User: Which surface does this nanobody cover on its target, a carph-isopro domain-containing protein from Sphingomonadaceae?

Target: MSIRAVITECGGITALSRELGHRNPSTVQGWWDRETIPARWQRAVLAVCIKLGVKVDPLDLMPEEQAA

Starting nanobody: QVQLQESGGGLVMTGGSLRLSCAVSGRTDSIKVYAWFRQAPGKEREFVSGMILIFDFTYSADSVKDRFTISRDKTKNTVYLQMNSLKPEDTAVYYCAAQTSLSVSEVLKPSGYKYWGQGTQVTVSS

Co-folded model of the target and the binder:
């Protein structure tokens, strides 16, 4: 599951931005554009995914270094 | 297989604290997720707090998130639920649960867990 697919399942850029408490969507828009969620936000995004019941593999959010 | 055994339940006054323990045995290296659930009389089993081991990530139901903390002692293969500021509404049988696969969409549901303990009664009195 791609980063863009994860953002879409969370309701899109604007909805995910609101769930994360961001004032505007530019931070999540940047994640969409670069197809990468920064490490410092990965846990917060996972919490949103759990809350919303999104079918996501956490390893798609957190690369193999997190799995080891 | 995996076996779970809860302990630490009991009677406590409103505002008090308890720590529940869940002793884990068997193929413990295969476990990906632990959770605590509870069931009050006449109600459905509901999620309380959980832990995804690969990320050391904890999460709790909104009703308990400022009062209950899940933790784990890896050397003792024991999972804990620290319960503070207890209320009569917390009265329930508390269950420890474990799963050997990780599905984020299922971690809040009883159906997402294959292994269960027998439960321990927590009673919070006025």
């Amino acid at each position: 599951m791609s980063i863009r697919a994860v953002i879409t399942e969370c309701g899109g850029i604007t909805a995910l931005s609101r769930e994360l408490g961001h004032r505007n969507p530019s931070t999540v828009q940047g994640w969409w554009d670069r197809e990468t969620i920064p490490a410092r936000w990965q846990r917060a995004v996972l919490a949103v995914c759990i809350k919303l019941g999104v079918k996501v593999d956490p390893l798609d959010l957190m690369p193999e270094e997190q799995a080891a | 297989q995996v076996q779970l055994q809860e302990s630490g339940g009991g009677l406590v006054m409103t505002g008090g604290s308890l720590r529940l323990s869940c002793a884990v045995s068997g193929r413990t290296d295969s476990i990906k997720v632990y959770a605590w659930f509870r069931q009050a009389p006449g109600k459905e089993r509901e999620f309380v707090s959980g832990m995804i081991l690969i990320f050391d990530f904890t999460y709790s139901a909104d009703s308990v998130k400022d009062r209950f903390t899940i933790s784990r002692d890896k050397t003792k293969n024991t999972v804990y639920l620290q319960m503070n500021s207890l209320k009569p509404e917390d009265t329930a049988v508390y269950y420890c649960a474990a799963q050997t696969s990780l599905s984020v969409s299922e971690v809040l549901k009883p159906s997402g867990y294959k292994y269960w303990g027998q439960g321990t009664q927590v009673t919070v009195s006025s």

Advisor: The site spans target residues Q42 to M62, where two helical stretches flank a loop running from G53 to D57. The structures here are computed, and every effect on binding is inferred from them, with nothing measured. Nanobody numbering is sequential along the chain.

User: Round 1 changes the binder with F57Y in CDR2 and V104I in CDR3. What happens?

Advisor: The starting design, our first template, has no reliable placement on the target, so none of its residues has known contacts. The predicted effect is negative. The variant is also unplaced, leaving no contacts to explain why.

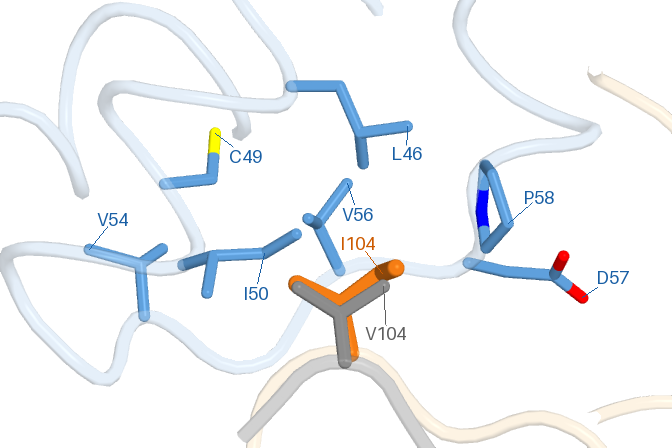
V104I is shown near target L46, I50 and V56, with the old side chain gray, the new one orange and the target blue. Throughout, dashed lines are the polar contacts of just the one model drawn; the text goes by what most predictions agree on, which may be fewer bonds.

User: What about V33S in CDR1, with F55Y and L108K, in round 2?

Advisor: All three replace hydrophobic side chains with more polar ones. The variant underperforms in silico, and its position stays uncertain.

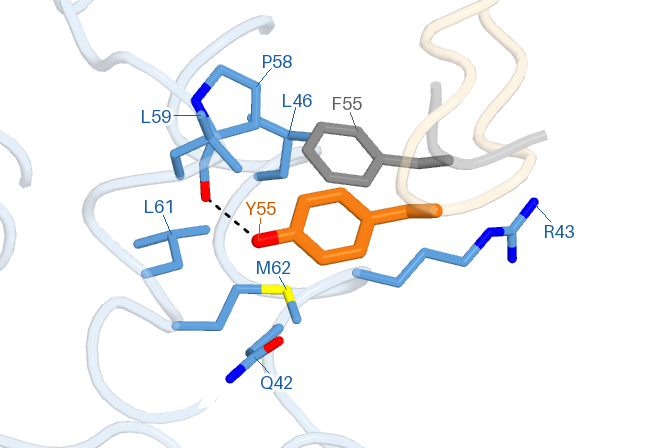
F55Y is shown with target Q42, L46, L61 and M62.

User: Round 3 combines V33S, F57Y and V104I. How does it fare?

Advisor: This adds a small polar serine to the first round's pair. It is less likely to bind than the template, by the model, again without a defined interface.

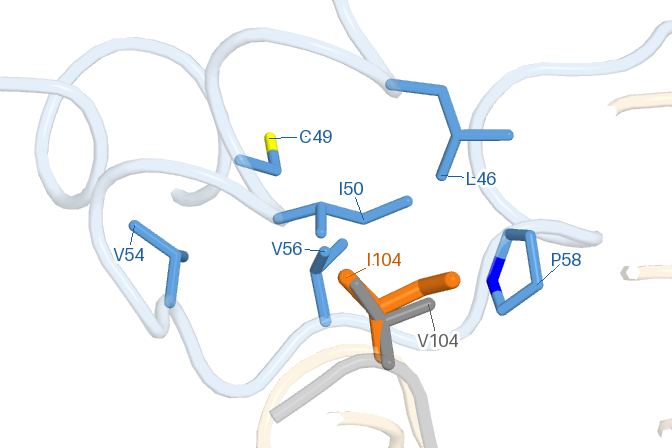
V104I appears beside target C49, I50 and V56.

User: And round 4, with F57Y, L102V and V104I?

Advisor: Here the same pair comes with a shorter, branched side chain at CDR3 position 102. The set is predicted to weaken binding, and no pose settles.

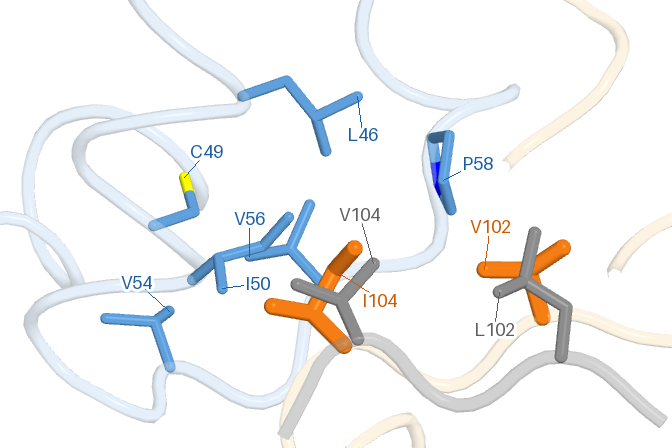
V104I and L102V are shown with target I50, V56 and P58.

User: What do S105K and L108F do in round 5?

Advisor: They put a positive charge and an aromatic ring into CDR3. The predicted effect is negative, with no dependable structure to assign it to either.

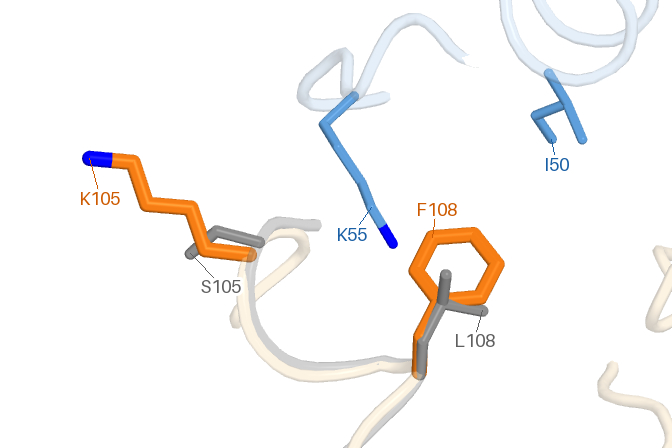
S105K and L108F appear near target I50 and K55, with the old binder overlaid on the new pose.

User: How does F57Y do alone, in round 6?

Advisor: It adds just a hydroxyl to the ring. It underperforms in silico, so tyrosine is disfavored even by itself, though the uncertain pose hides the reason.

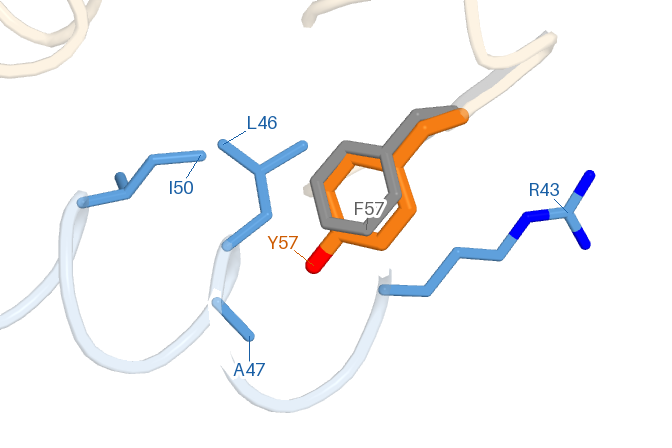
F57Y is shown with target R43, L46, A47 and I50.

User: What about F57H in round 7?

Advisor: Histidine offers a smaller, more polar ring. By the model, this variant is less likely to bind, and it remains unplaced.

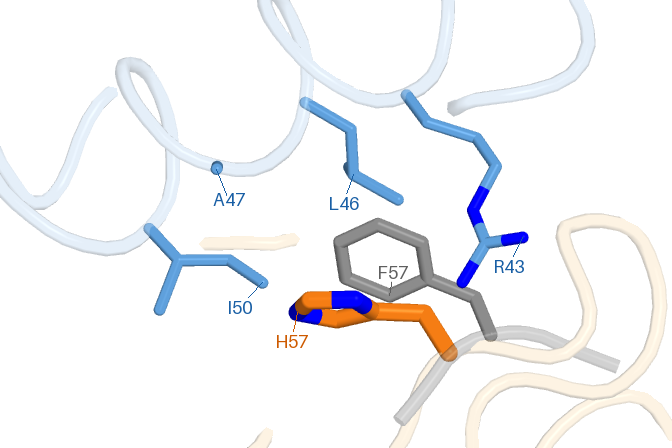
F57H appears beside target R43, L46, A47 and I50.

User: And F57L in round 8?

Advisor: Leucine stays hydrophobic but gives up the ring. It is predicted to weaken binding, also without a reliable pose. Together, these single changes suggest that position 57 prefers a large, nonpolar ring.

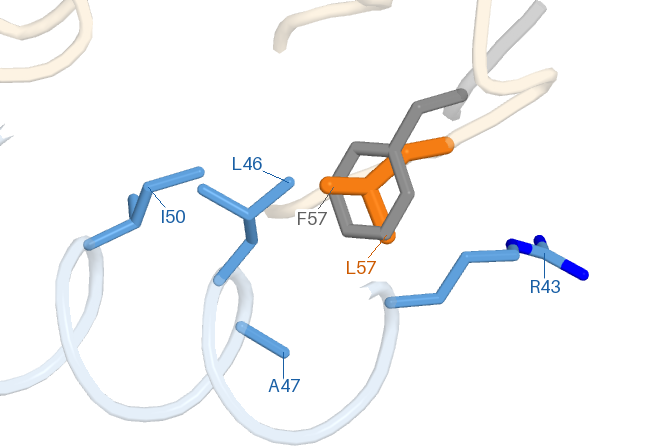
F57L is drawn with target R43, L46, A47 and I50.

User: Round 9 brings D56G, S101R and V107A. What follows?

Advisor: These remove a negative charge from CDR2, add a positive one to CDR3 and trim a valine. The variant underperforms in silico, and no trustworthy contacts emerge to explain it.

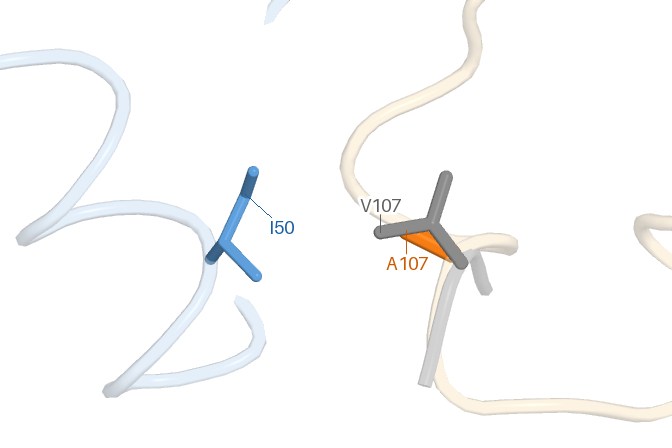
V107A is shown near target I50.

User: What comes of V33S, L102V and S103M in round 10?

Advisor: The old residues still have no assignable partners. The predicted effect is strongly positive, and this becomes the template. A pose now emerges, with binder V102 against target P58 and binder M103 along target K55 and V56, while S33 makes no consistent contact.

Methionine's long nonpolar chain may suit the valine and the hydrocarbon stem of the lysine. S103M is the only change not seen before, but it is never tested alone, so the credit belongs to the set.

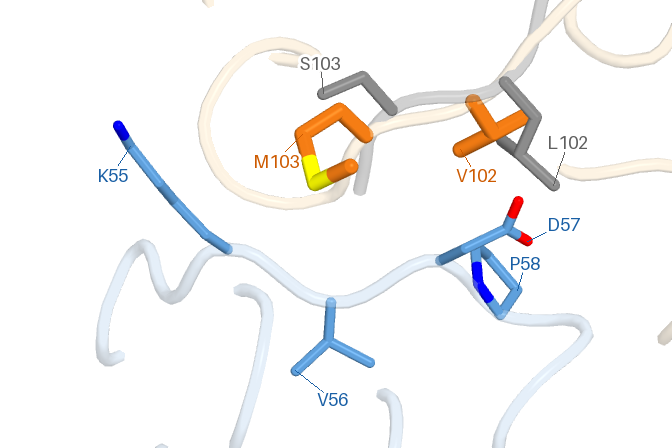
L102V and S103M are shown with target K55, V56 and P58.

User: Round 11 applies V104I to this template. How does it do?

Advisor: Binder V104 nestles among target C49, I50, V56 and P58, and forms a backbone-to-backbone hydrogen bond with V56. The change is predicted to weaken binding. Isoleucine keeps all of this and also reaches target L46, so the contacts do not account for the loss.

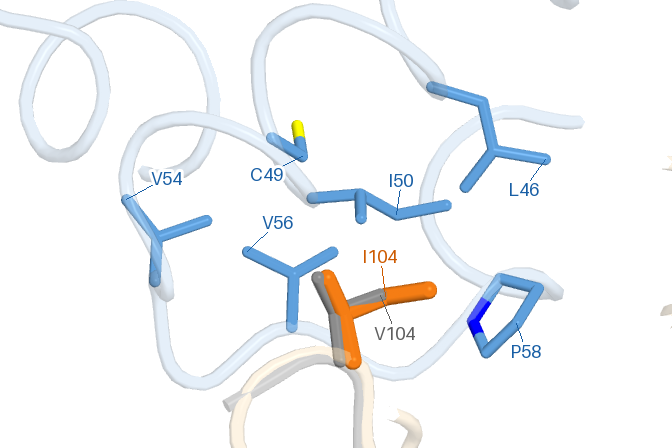
V104I appears among target L46, C49, I50, V56 and P58.

User: What does L108R do in round 12?

Advisor: Binder L108, in CDR3, rests against target I50. The predicted effect is roughly neutral, and the template stays. Arginine only grazes I50, while a backbone hydrogen bond appears between binder D56 and target R43. The gain and loss may offset each other.

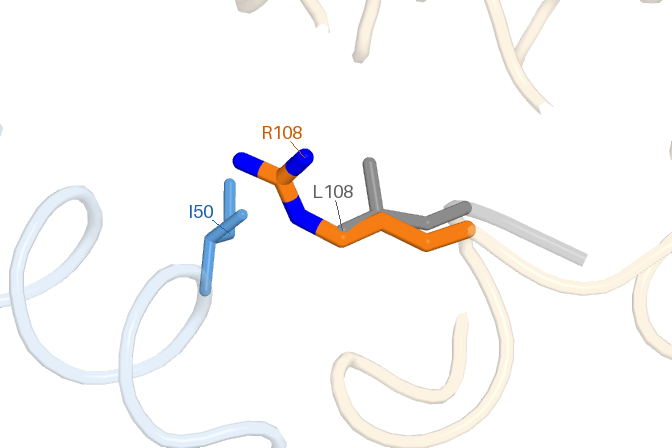
L108R is shown beside target I50.

User: How about I54L, Y59M and L108P in round 13?

Advisor: In the binder's CDR2, I54 touches target L59 and M62, and Y59 meets target I50, as does CDR3's L108. The variant is far less likely to bind, by the model, and loses its defined pose. Reshaping several hydrophobic contacts while proline constrains the backbone may be too much, but no single change can be blamed.

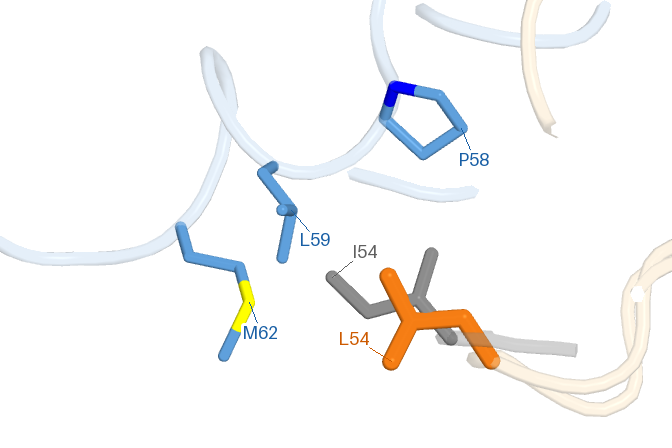
I54L is shown with target P58, L59 and M62.

User: Round 14 pairs F57M with V104N. What is the result?

Advisor: Binder F57 lies across target R43, L46, A47 and I50, and V104 occupies its hollow beside target C49 and V56. The pair underperforms badly in silico, and the placement becomes unreliable. Plausibly, methionine cannot replace the flat ring and asparagine is too polar for the hollow, though their effects are not separated.

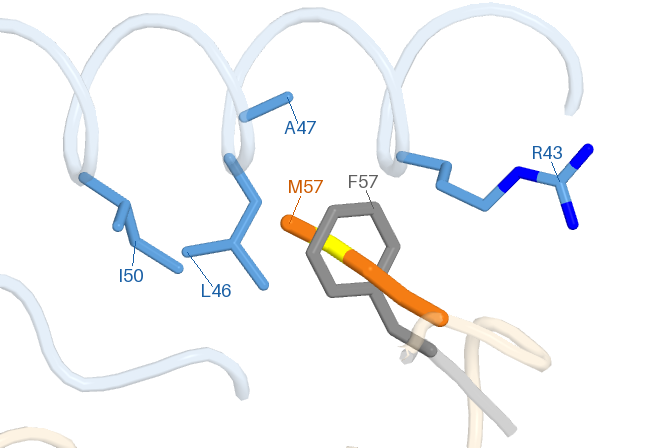
F57M appears with target R43, L46, A47 and I50.

User: And L108K in round 15?

Advisor: The leucine again starts against target I50. This change is predicted to strengthen binding and joins the template. Lysine only brushes I50, and the backbone hydrogen bond between binder D56 and target R43 appears. Close packing at 108 therefore seems dispensable. Arginine shows the same contacts, so they do not explain lysine's advantage.

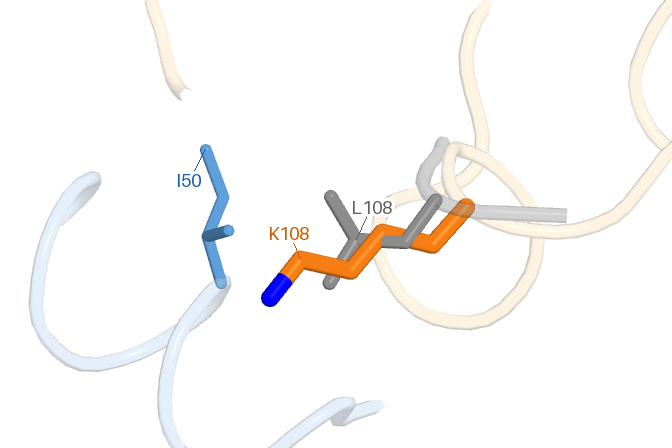
L108K is shown beside target I50.

User: What happens with F57Y, T58P and V104I in round 16?

Advisor: Binder F57 now covers target L46, A47 and I50, its neighbor T58 has no lasting contact, and V104 sits in its hollow. The predicted effect is strongly negative. No reliable pose survives, and this round alone cannot say which change is responsible.

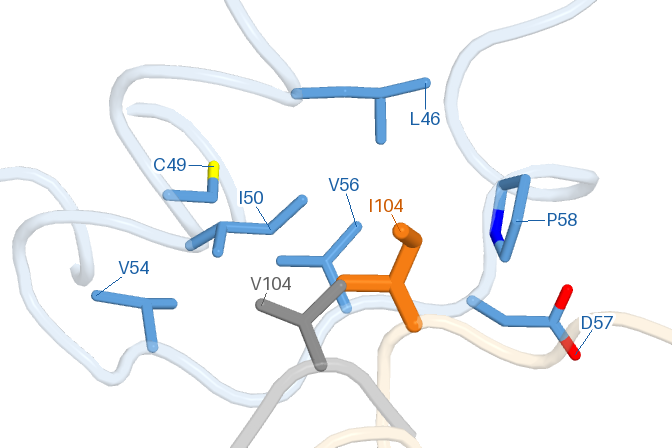
V104I is drawn with target L46, I50, V56 and P58.

User: Round 17 takes T58P and V104I. How do they fare?

Advisor: T58 again starts without a regular partner, and V104 touches target C49, I50, V56 and P58. The pair outperforms the template in silico and is carried forward. Binder I104 adds target L46 and keeps its backbone bond to V56, while binder I52 gains contact with target I50. The new proline makes no consistent contact, but may stiffen CDR2 usefully. Since V104I alone underperforms on an earlier template, its value appears to depend on context.

This design differs from round 16 only at position 57, which ties that large predicted loss to F57Y. The hydroxyl probably fits poorly against the nonpolar helix face.

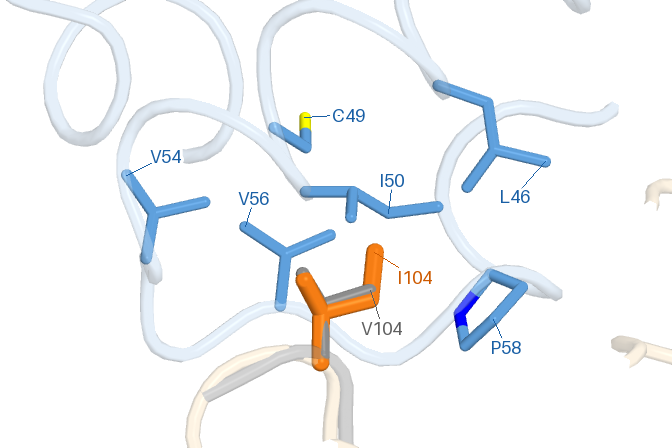
V104I is shown among target L46, C49, I50, V56 and P58.

User: What about F57M and I104F in round 18?

Advisor: Binder F57 lies on target L46, A47 and I50, and I104 fills the hollow between target L46, C49, I50, V56 and P58. The variant is much less likely to bind, by the model, and cannot be placed reliably. Phenylalanine may overfill the hollow, but losing the ring at 57 could equally be the cause.

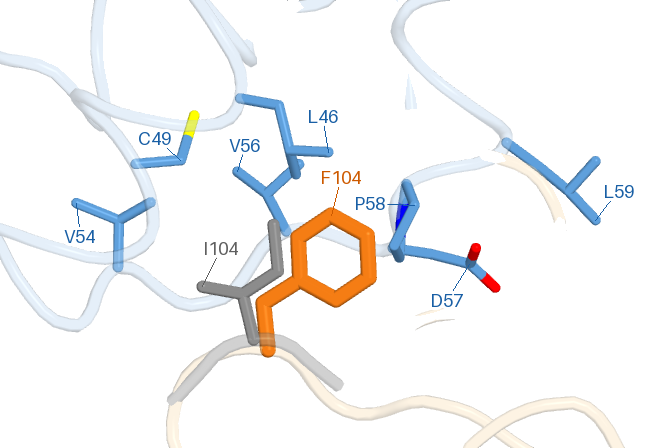
I104F appears near target L46, C49, V56 and P58, with the variant overlaid on the earlier design's pose.

User: Which design comes out best overall?

Advisor: The round 17 design does, carrying V33S, T58P, L102V, S103M, V104I and L108K. It far outperforms the start in silico, although its predicted interface is only moderately confident.

Final nanobody: QVQLQESGGGLVMTGGSLRLSCAVSGRTDSIKSYAWFRQAPGKEREFVSGMILIFDFPYSADSVKDRFTISRDKTKNTVYLQMNSLKPEDTAVYYCAAQTSVMISEVKKPSGYKYWGQGTQVTVSS

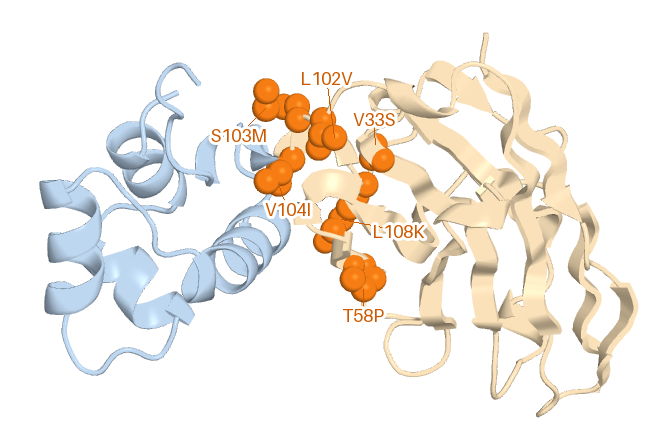
The whole complex shows the target in pale blue and the binder in pale orange, with side chains that differ from the start as orange spheres.

User: So what does this target want from a binder?

Advisor: The predictions favor hydrophobic side chains from CDR2 and CDR3 around target L46, I50 and P58. In CDR2, phenylalanine at 57 is the best-supported preference, covering target L46, A47 and I50. Binder I52 and Y59 also meet I50, I54 reaches target L59 and M62, and F55 spans target Q42, L46, P58, L61 and M62. Binder F55 and D56 add backbone hydrogen bonds with target R43.

In CDR3, the favored arrangement has valine at 102 against target P58, methionine at 103 along target K55 and V56, and valine or isoleucine at 104 in the hollow. Binder I104 and S105 pair their backbones with target V56 and V54, respectively. Lysine is favored at 108, and proline at 58 in company with I104.

The predictions argue against tyrosine, histidine or leucine at 57. Methionine there, asparagine or phenylalanine at 104, and the trio I54L, Y59M and L108P also look risky, though that evidence comes only from combined changes.